Interviewer: The surface this nanobody covers is a patch of helices and loops on the bacterial small ribosomal subunit protein uS9.

The target sequence is: MADNQYYGTGRRKNSTARVFLRPGSGNIKINNRELNEYFGRETAQMVVRQPLELVEMTEKFDMYITVSGGGTTGQAGAIRHGITRALMQYDEALRGPLRKEGYVTRDARQVERKKIGLHKARKRPQFSKR

The starting nanobody is: QVQLVESGGGSAQPGGSLRLSCAVSGSIDIILSAGWFRQAPGKQRELVARIKKFSGTINYADSVKGRFTISRDNGWNTVYLQSNSLKPEDSAVYYCNVRIYDSSIGGKADYWGQGTQVTVSS

This is the structural model for those sequences.
């Protein structure tokens, strides 16, 4: 069980995903549902499949995914991010193509917002912890 | 500018063996898979064997399973096809294929060699 599993977490906007890769045949479960049952929108389904299709590994793993928060677009992005990090745990050589497609980082827009807006407006210390 | 050069073709008797080689050179970003295809006169090109770099998956045509073995060196500079127990129906031009991820187009690209003839006498 544990030694044949690769793990990654992913985030996008308000969504968080946990991704477990286990030896298998390409089955995808999200919150105990099939991919096409969880995401009705085909574009979200495609986003989830992108990392494994890019590196031609769609048949190597079954994926078990939990995801929470945000809407469909955020959740699909969080899952893709988590799948990408789990793949890099499996084989660091995959980082190259995954990085060039932009799957390794959370979101370029998130990085820019941290640099520009969020530091000034939202970093004002106010309270001790509740 | 990926270049593939096949070698090792020629004539064989039924039951004989040939080892095909494919030298891979040029400007290669990231190899995803390599394979061997063949085309007999009047037929379409068909997959013989393919090996995927990252999954390690190897696929063979049913007609060659147990007789042919695809392999490669550690650097993927050479891809091999060990062709044993040859039959007259294995006669064809054999082509090497390499699939890469090409960052300049943001996608996958296939490259092909010029082919090497394998002839198994009847």
């Amino acid at each position: 069980m544990a030694d044949n599993q690769y793990y990654g977490t992913g985030r996008r906007k308000n969504s968080t995903a946990r991704v477990f890769l286990r030896p298998g045949s390409g089955n995808i479960k999200i919150n105990n549902r099939e991919l096409n049952e969880y995401f009705g929108r085909e574009t979200a389904q495609m986003v989830v499949r992108q990392p494994l299709e890019l590196v031609e590994m769609t048949e190597k793993f079954d994926m078990y995914i939990t995801v929470s928060g945000g809407g469909t677009t955020g959740q699909a992005g969080a899952i893709r991010h988590g799948i990408t990090r789990a793949l890099m745990q499996y084989d660091e050589a995959l980082r190259g193509p995954l990085r060039k497609e932009g799957y390794v980082t959370r979101d370029a827009r998130q990085v820019e917002r941290k640099k520009i807006g969020l530091h000034k407006a939202r970093k004002r210390p106010q309270f001790s912890k509740r | 500018q990926v270049q593939l050069v096949e070698s090792g073709g020629g004539s064989a008797q039924p039951g004989g063996s040939l080892r095909l080689s494919c030298a891979v050179s040029g400007s290669i970003d990231i190899i995803l898979s390599a394979g061997w295809f063949r085309q007999a006169p009047g037929k379409q090109r068909e997959l013989v064997a393919r090996i995927k770099k990252f999954s390690g998956t190897i696929n063979y045509a049913d007609s060659v399973k147990g007789r042919f073995t695809i392999s490669r060196d550690n650097g993927w500079n050479t891809v091999y096809l060990q062709s044993n127990s040859l039959k007259p129906e294995d006669s064809a031009v054999y082509y090497c294929n390499v699939r890469i991820y090409d960052s300049s187009i943001g996608g996958k690209a296939d490259y092909w060699g010029q082919g090497t003839q394998v002839t198994v006498s009847s």

How should we read the results?

Designer: Every structure and binding outcome here is computed, and none is measured. Each step compares a binder mutation with the incumbent, the best design so far. Numbering is sequential along each chain rather than by an antibody scheme.

Interviewer: Would K108→L, in CDR3, be a gain or a loss for binding?

Designer: A large predicted loss. The lysine forms a salt bridge with target E56, hydrogen-bonds to the backbone of target E53 and rests against target L54. Leucine can supply neither polar interaction, and the variant has no reliable predicted placement.

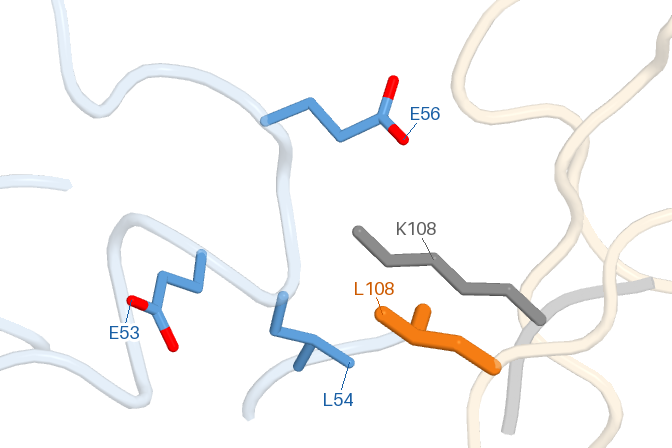
K108→L near target E53, L54 and E56, with the old side chain gray, the new one orange and target residues blue. Here and below, any dashes link polar atoms that lie close in one sampled model; the discussion ignores those that don't recur across predictions.

Interviewer: Is the K52→Q variant, in CDR2, a stronger binder?

Designer: No, it is predicted to bind about as well. Both side chains only graze target E56, so little seems to be at stake. The incumbent keeps its lysine.

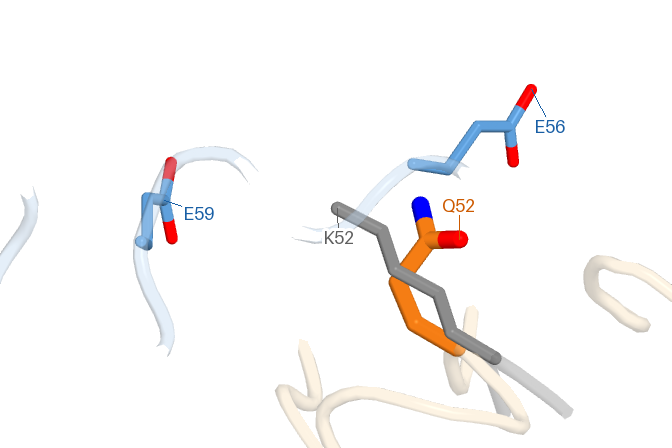
K52→Q beside target E56 and E59.

Interviewer: Is K108→F deleterious to binding?

Designer: Yes, severely so in the prediction, which finds no convincing bound arrangement. Since both hydrophobic replacements fail, the lysine's charged, hydrogen-bonding tip is probably what matters.

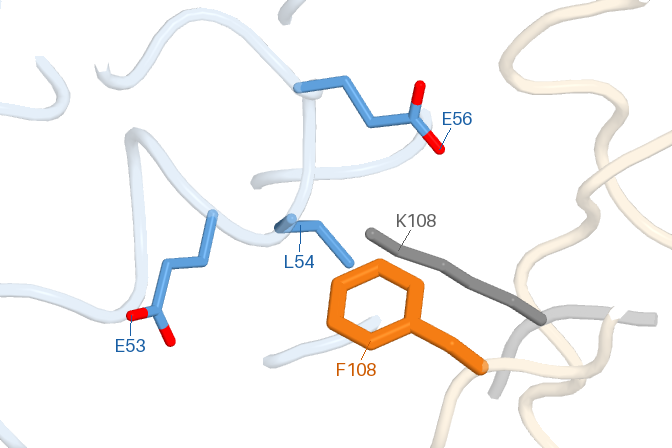
K108→F with target E53, L54 and E56.

Interviewer: Would S55→A, in CDR2, be a gain or a loss?

Designer: A predicted gain, and it becomes the incumbent. Like serine, alanine touches target M57 and K60 and makes a backbone hydrogen bond to the latter. The unchanged contacts don't explain the gain, though shedding a hydroxyl may make burial beside methionine easier.

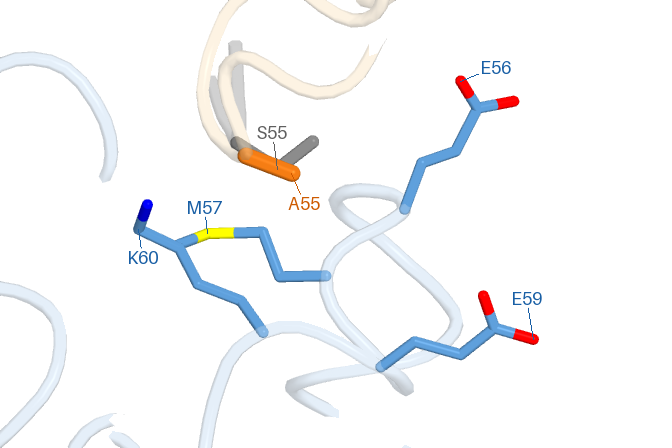
S55→A among target E56, M57, E59 and K60.

Interviewer: Does L32→G, in CDR1, make a stronger binder?

Designer: No, it is predicted to be much weaker, with no dependable docking. The leucine only brushes target L54, V55 and E56, which hardly accounts for that. Glycine may loosen the loop or remove its internal support.

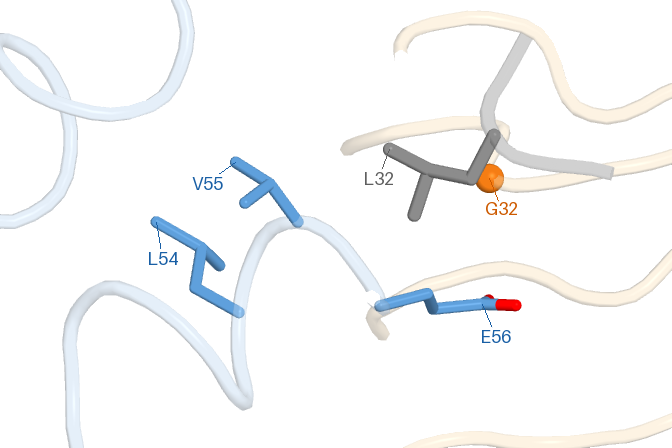
L32→G beside target L54, V55 and E56.

Interviewer: Is T57→I, in CDR2, deleterious?

Designer: No, it is predicted to be advantageous, and it joins A55 in the incumbent. Threonine has no lasting contact with the target, whereas isoleucine lies against target E59 and K60. Charged residues have hydrocarbon stems, which plausibly suit a nonpolar neighbour.

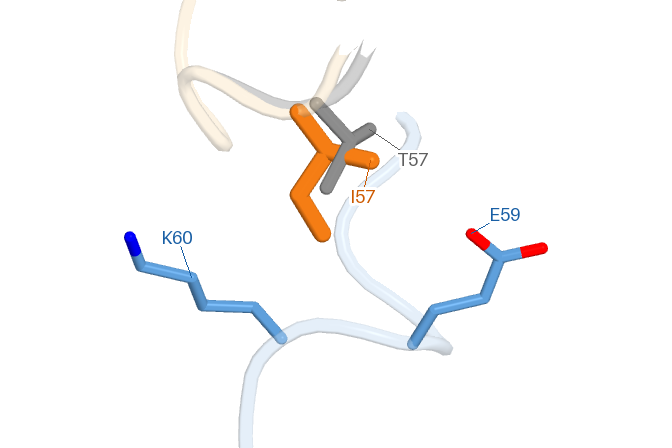
T57→I with target E59 and K60.

Interviewer: Would R99→Y, in CDR3, be a gain or a loss?

Designer: Neither one, as modelled, so arginine stays. Its salt bridge with target E56 gives way to tyrosine packing against that residue. Binder L32 gains contact with target V55, while binder S33 loses its hydrogen bond to target E56 and binder I57 leaves target K60. These changes may roughly cancel.

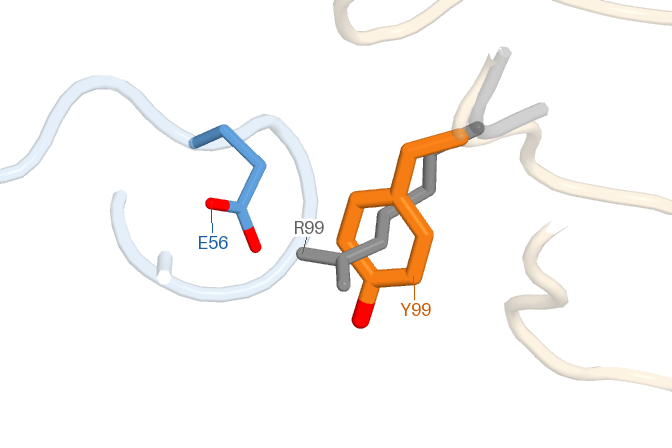
R99→Y near target E56, with the old binder laid onto the new pose.

Interviewer: Is the Y101→W variant, in CDR3, stronger?

Designer: No, it is expected to bind far more weakly. Tyrosine sits among target L54, P97, K100 and E101, hydrogen-bonding to the last. Tryptophan keeps that bond but trades target P97 and K100 for E53, and the nanobody shifts. CDR1 gains contacts, but binder K52 loses a salt bridge with target E59, and binder F54 loses its hold on target M57 and Y90. The larger ring probably doesn't fit the original arrangement.

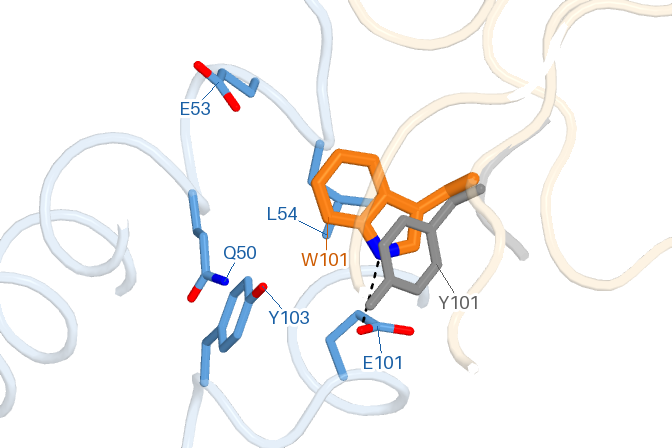
Y101→W with target Q50, E53, L54, E101 and Y103, the old binder laid onto the new pose.

Interviewer: Is Y101→L deleterious?

Designer: Yes, it is predicted to weaken binding. Leucine still meets target L54 and P97 but loses target K100 and E101, hydrogen bond included. It apparently replaces only part of tyrosine's reach.

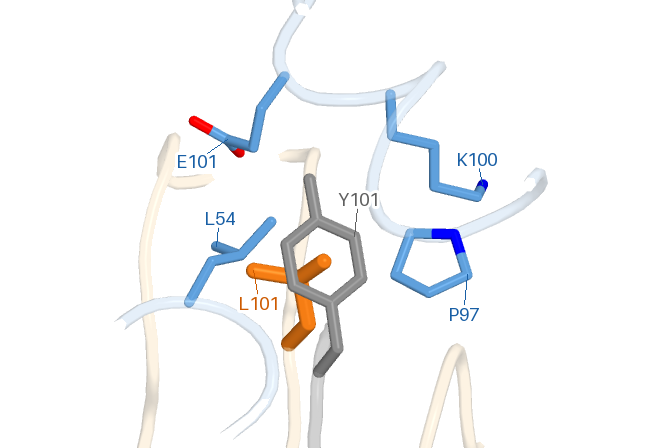
Y101→L among target L54, P97, K100 and E101.

Interviewer: Would S33→N, in CDR1, be a gain or a loss?

Designer: Neither is predicted, and serine stays. Both residues hydrogen-bond to target E56, which may be all this position needs. Elsewhere, binder S103 gains a backbone hydrogen bond to target K100, while binder I57 slips off target K60.

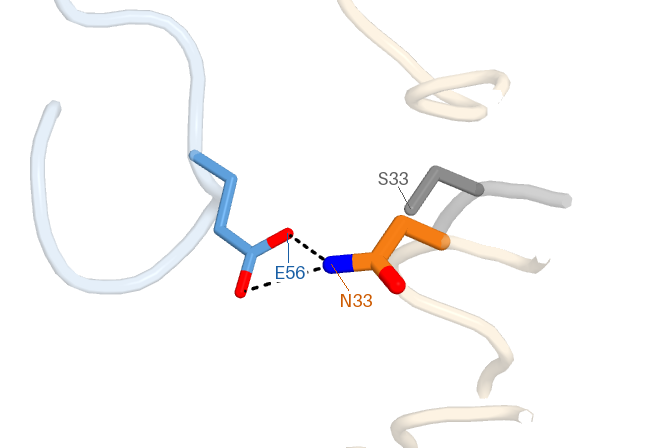
S33→N beside target E56.

Interviewer: Does L32→G give a stronger binder now that the incumbent carries I57?

Designer: No, the prediction is again much weaker binding. Leucine now rests against target E56, and with glycine no trustworthy complex emerges. Failure in both backgrounds fits a role in shaping the loop.

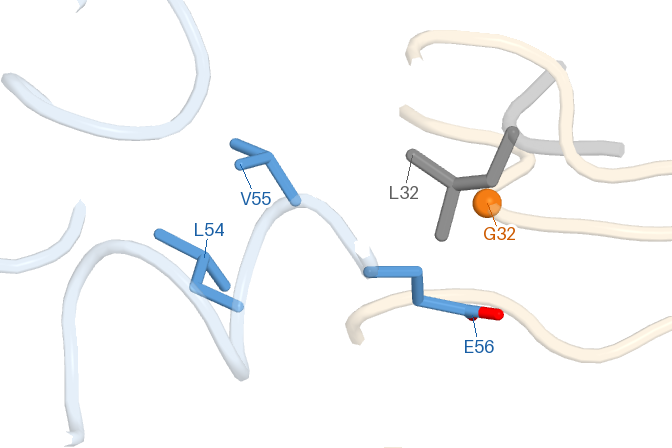
L32→G with target L54, V55 and E56.

Interviewer: Is N59→K, in CDR2, deleterious?

Designer: No, it is computed to be neutral, and it isn't kept. Asparagine only skims target E59, and lysine finds no stable partner. An opposite charge nearby doesn't guarantee a salt bridge.

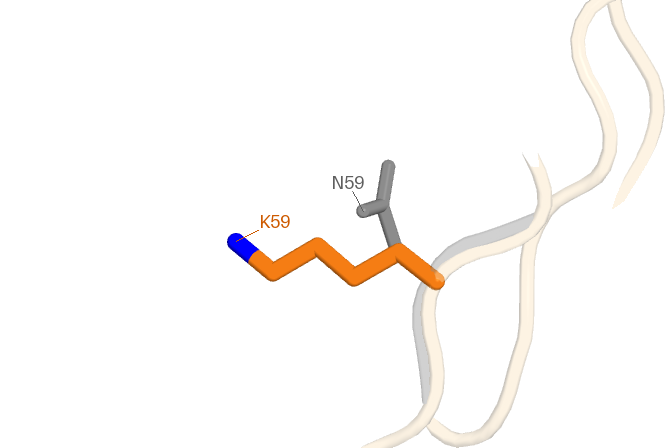
N59→K, with the old binder laid onto the new pose and no target residue close enough to draw.

Interviewer: Would F54→Y, in CDR2, be a gain or a loss?

Designer: A predicted loss. Phenylalanine nestles against target M57, A93 and L94, with a backbone hydrogen bond to target Y90. Tyrosine loses that bond and the contact with target A93. Its added hydroxyl probably fits poorly in this largely nonpolar spot.

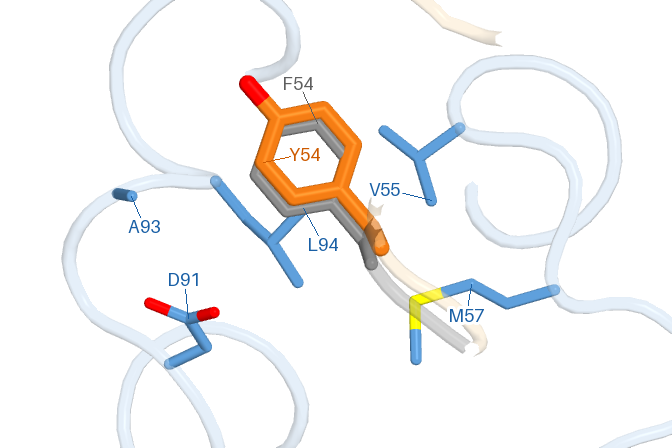
F54→Y among target V55, M57, D91, A93 and L94.

Interviewer: Is the L32→R variant stronger?

Designer: No, its modelled binding is far weaker. Where leucine simply touches target E56, arginine adds a salt bridge to it, contact with target L54 and a hydrogen bond to the backbone of target E53. But the nanobody moves. Binder I30 gains contacts, while binder K52 loses its bridge to target E59 and binder F54 loses target M57 and Y90. The local gains seem to come at the expense of CDR2.

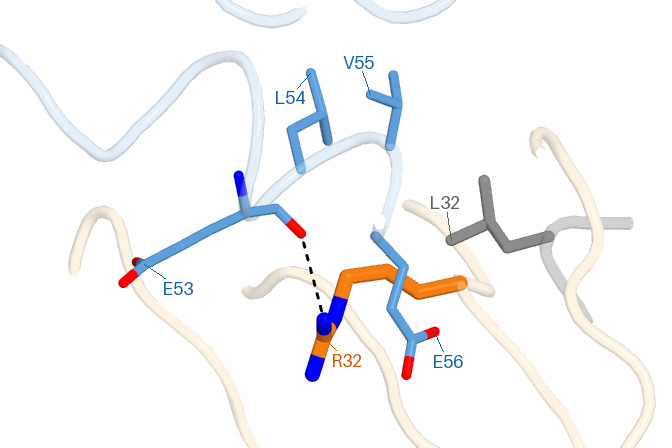
L32→R beside target E53, L54, V55 and E56.

Interviewer: Is S103→Y, in CDR3, deleterious?

Designer: No, it is advantageous in the prediction and enters the incumbent. Serine touches only target K100, while tyrosine also covers target G96 and P97. Glycine and proline likely offer an exposed stretch of helix on which a ring can lie.

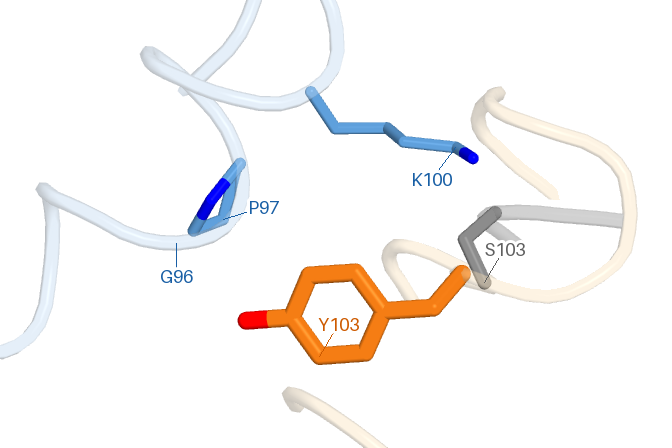
S103→Y with target G96, P97 and K100.

Interviewer: Would F54→H be a gain or a loss?

Designer: A large computed loss. Histidine keeps target M57 and L94 and the backbone bond to target Y90. It hydrogen-bonds to target D91, which phenylalanine now rests against, but loses target A93. The new bond apparently cannot repay the cost of a smaller, more polar ring.

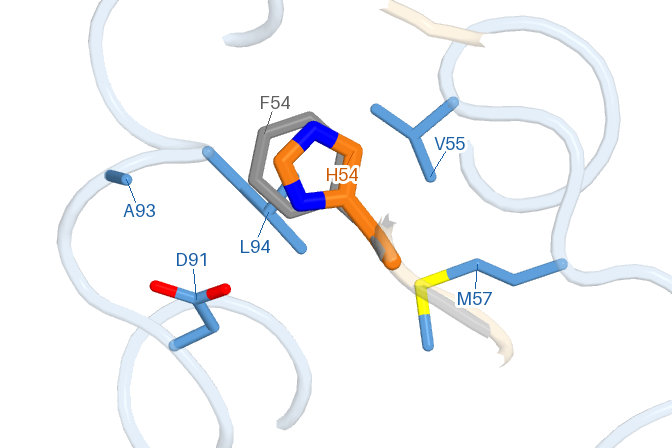
F54→H among target V55, M57, D91, A93 and L94.

Interviewer: Is the Y101→R variant a stronger binder?

Designer: No, it is predicted to be much weaker. Arginine keeps target L54 and forms a salt bridge with target E101, but gives up target P97 and K100. Binder F54 also loses target D91, and binder Y103 loses target G96. Charge pairing seems a poor substitute for tyrosine's fit.

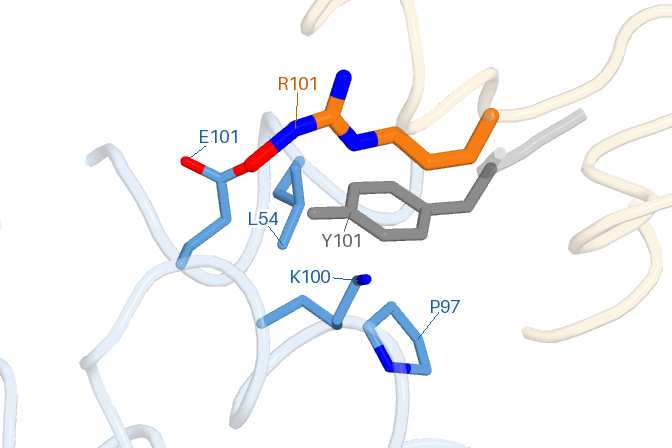
Y101→R with target L54, P97, K100 and E101.

Interviewer: Is Y101→L deleterious with binder Y103 in place?

Designer: Yes, it is still predicted to be deleterious. Leucine again retains only target L54 and P97. Binder S33, F54 and I57 also lose links to target E56, D91 and K60, respectively. The nearby tyrosine evidently doesn't compensate.

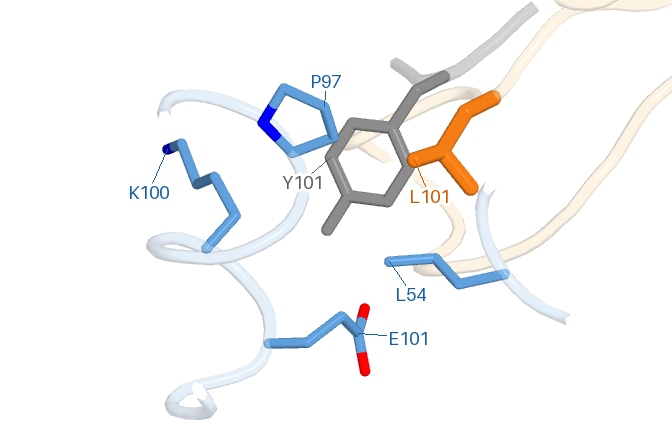
Y101→L beside target L54, P97, K100 and E101.

Interviewer: Which design is best overall?

Designer: The one carrying S55→A, T57→I and S103→Y. It is predicted to bind far better than the start, with a confidently modelled interface.

Its sequence is: QVQLVESGGGSAQPGGSLRLSCAVSGSIDIILSAGWFRQAPGKQRELVARIKKFAGIINYADSVKGRFTISRDNGWNTVYLQSNSLKPEDSAVYYCNVRIYDYSIGGKADYWGQGTQVTVSS

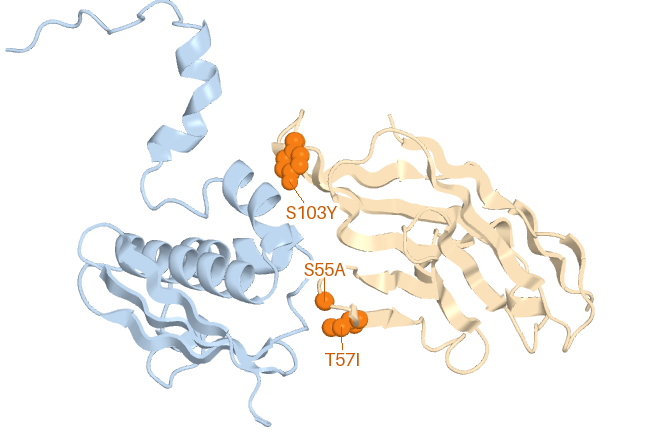
The whole final complex, with the target pale blue, the binder pale orange and side chains that differ from the start as orange spheres.

Interviewer: What does this target want from a binder?

Designer: The predictions favor a core of binder F54 on the nonpolar patch around target M57, A93 and L94, binder Y101 spanning target L54, P97, K100 and E101, and binder K108 pairing with target E56 and the nearby backbone. They also favor leucine at binder position 32, perhaps as loop support.

Around that core, they favor a small nonpolar side chain at binder position 55, a branched hydrophobic one at 57 and an aromatic ring at 103. Binder positions 33, 52, 59 and 99 each tolerate the one alternative tried, although K52's bridge to target E59 appears only after its test.

They argue against making binder position 108 hydrophobic, adding polarity to the ring at 54, placing glycine or arginine at 32, or swapping the tyrosine at 101 for something bulkier, shorter or charged. A new salt bridge or hydrogen bond is not expected to help when it costs the existing aromatic contacts.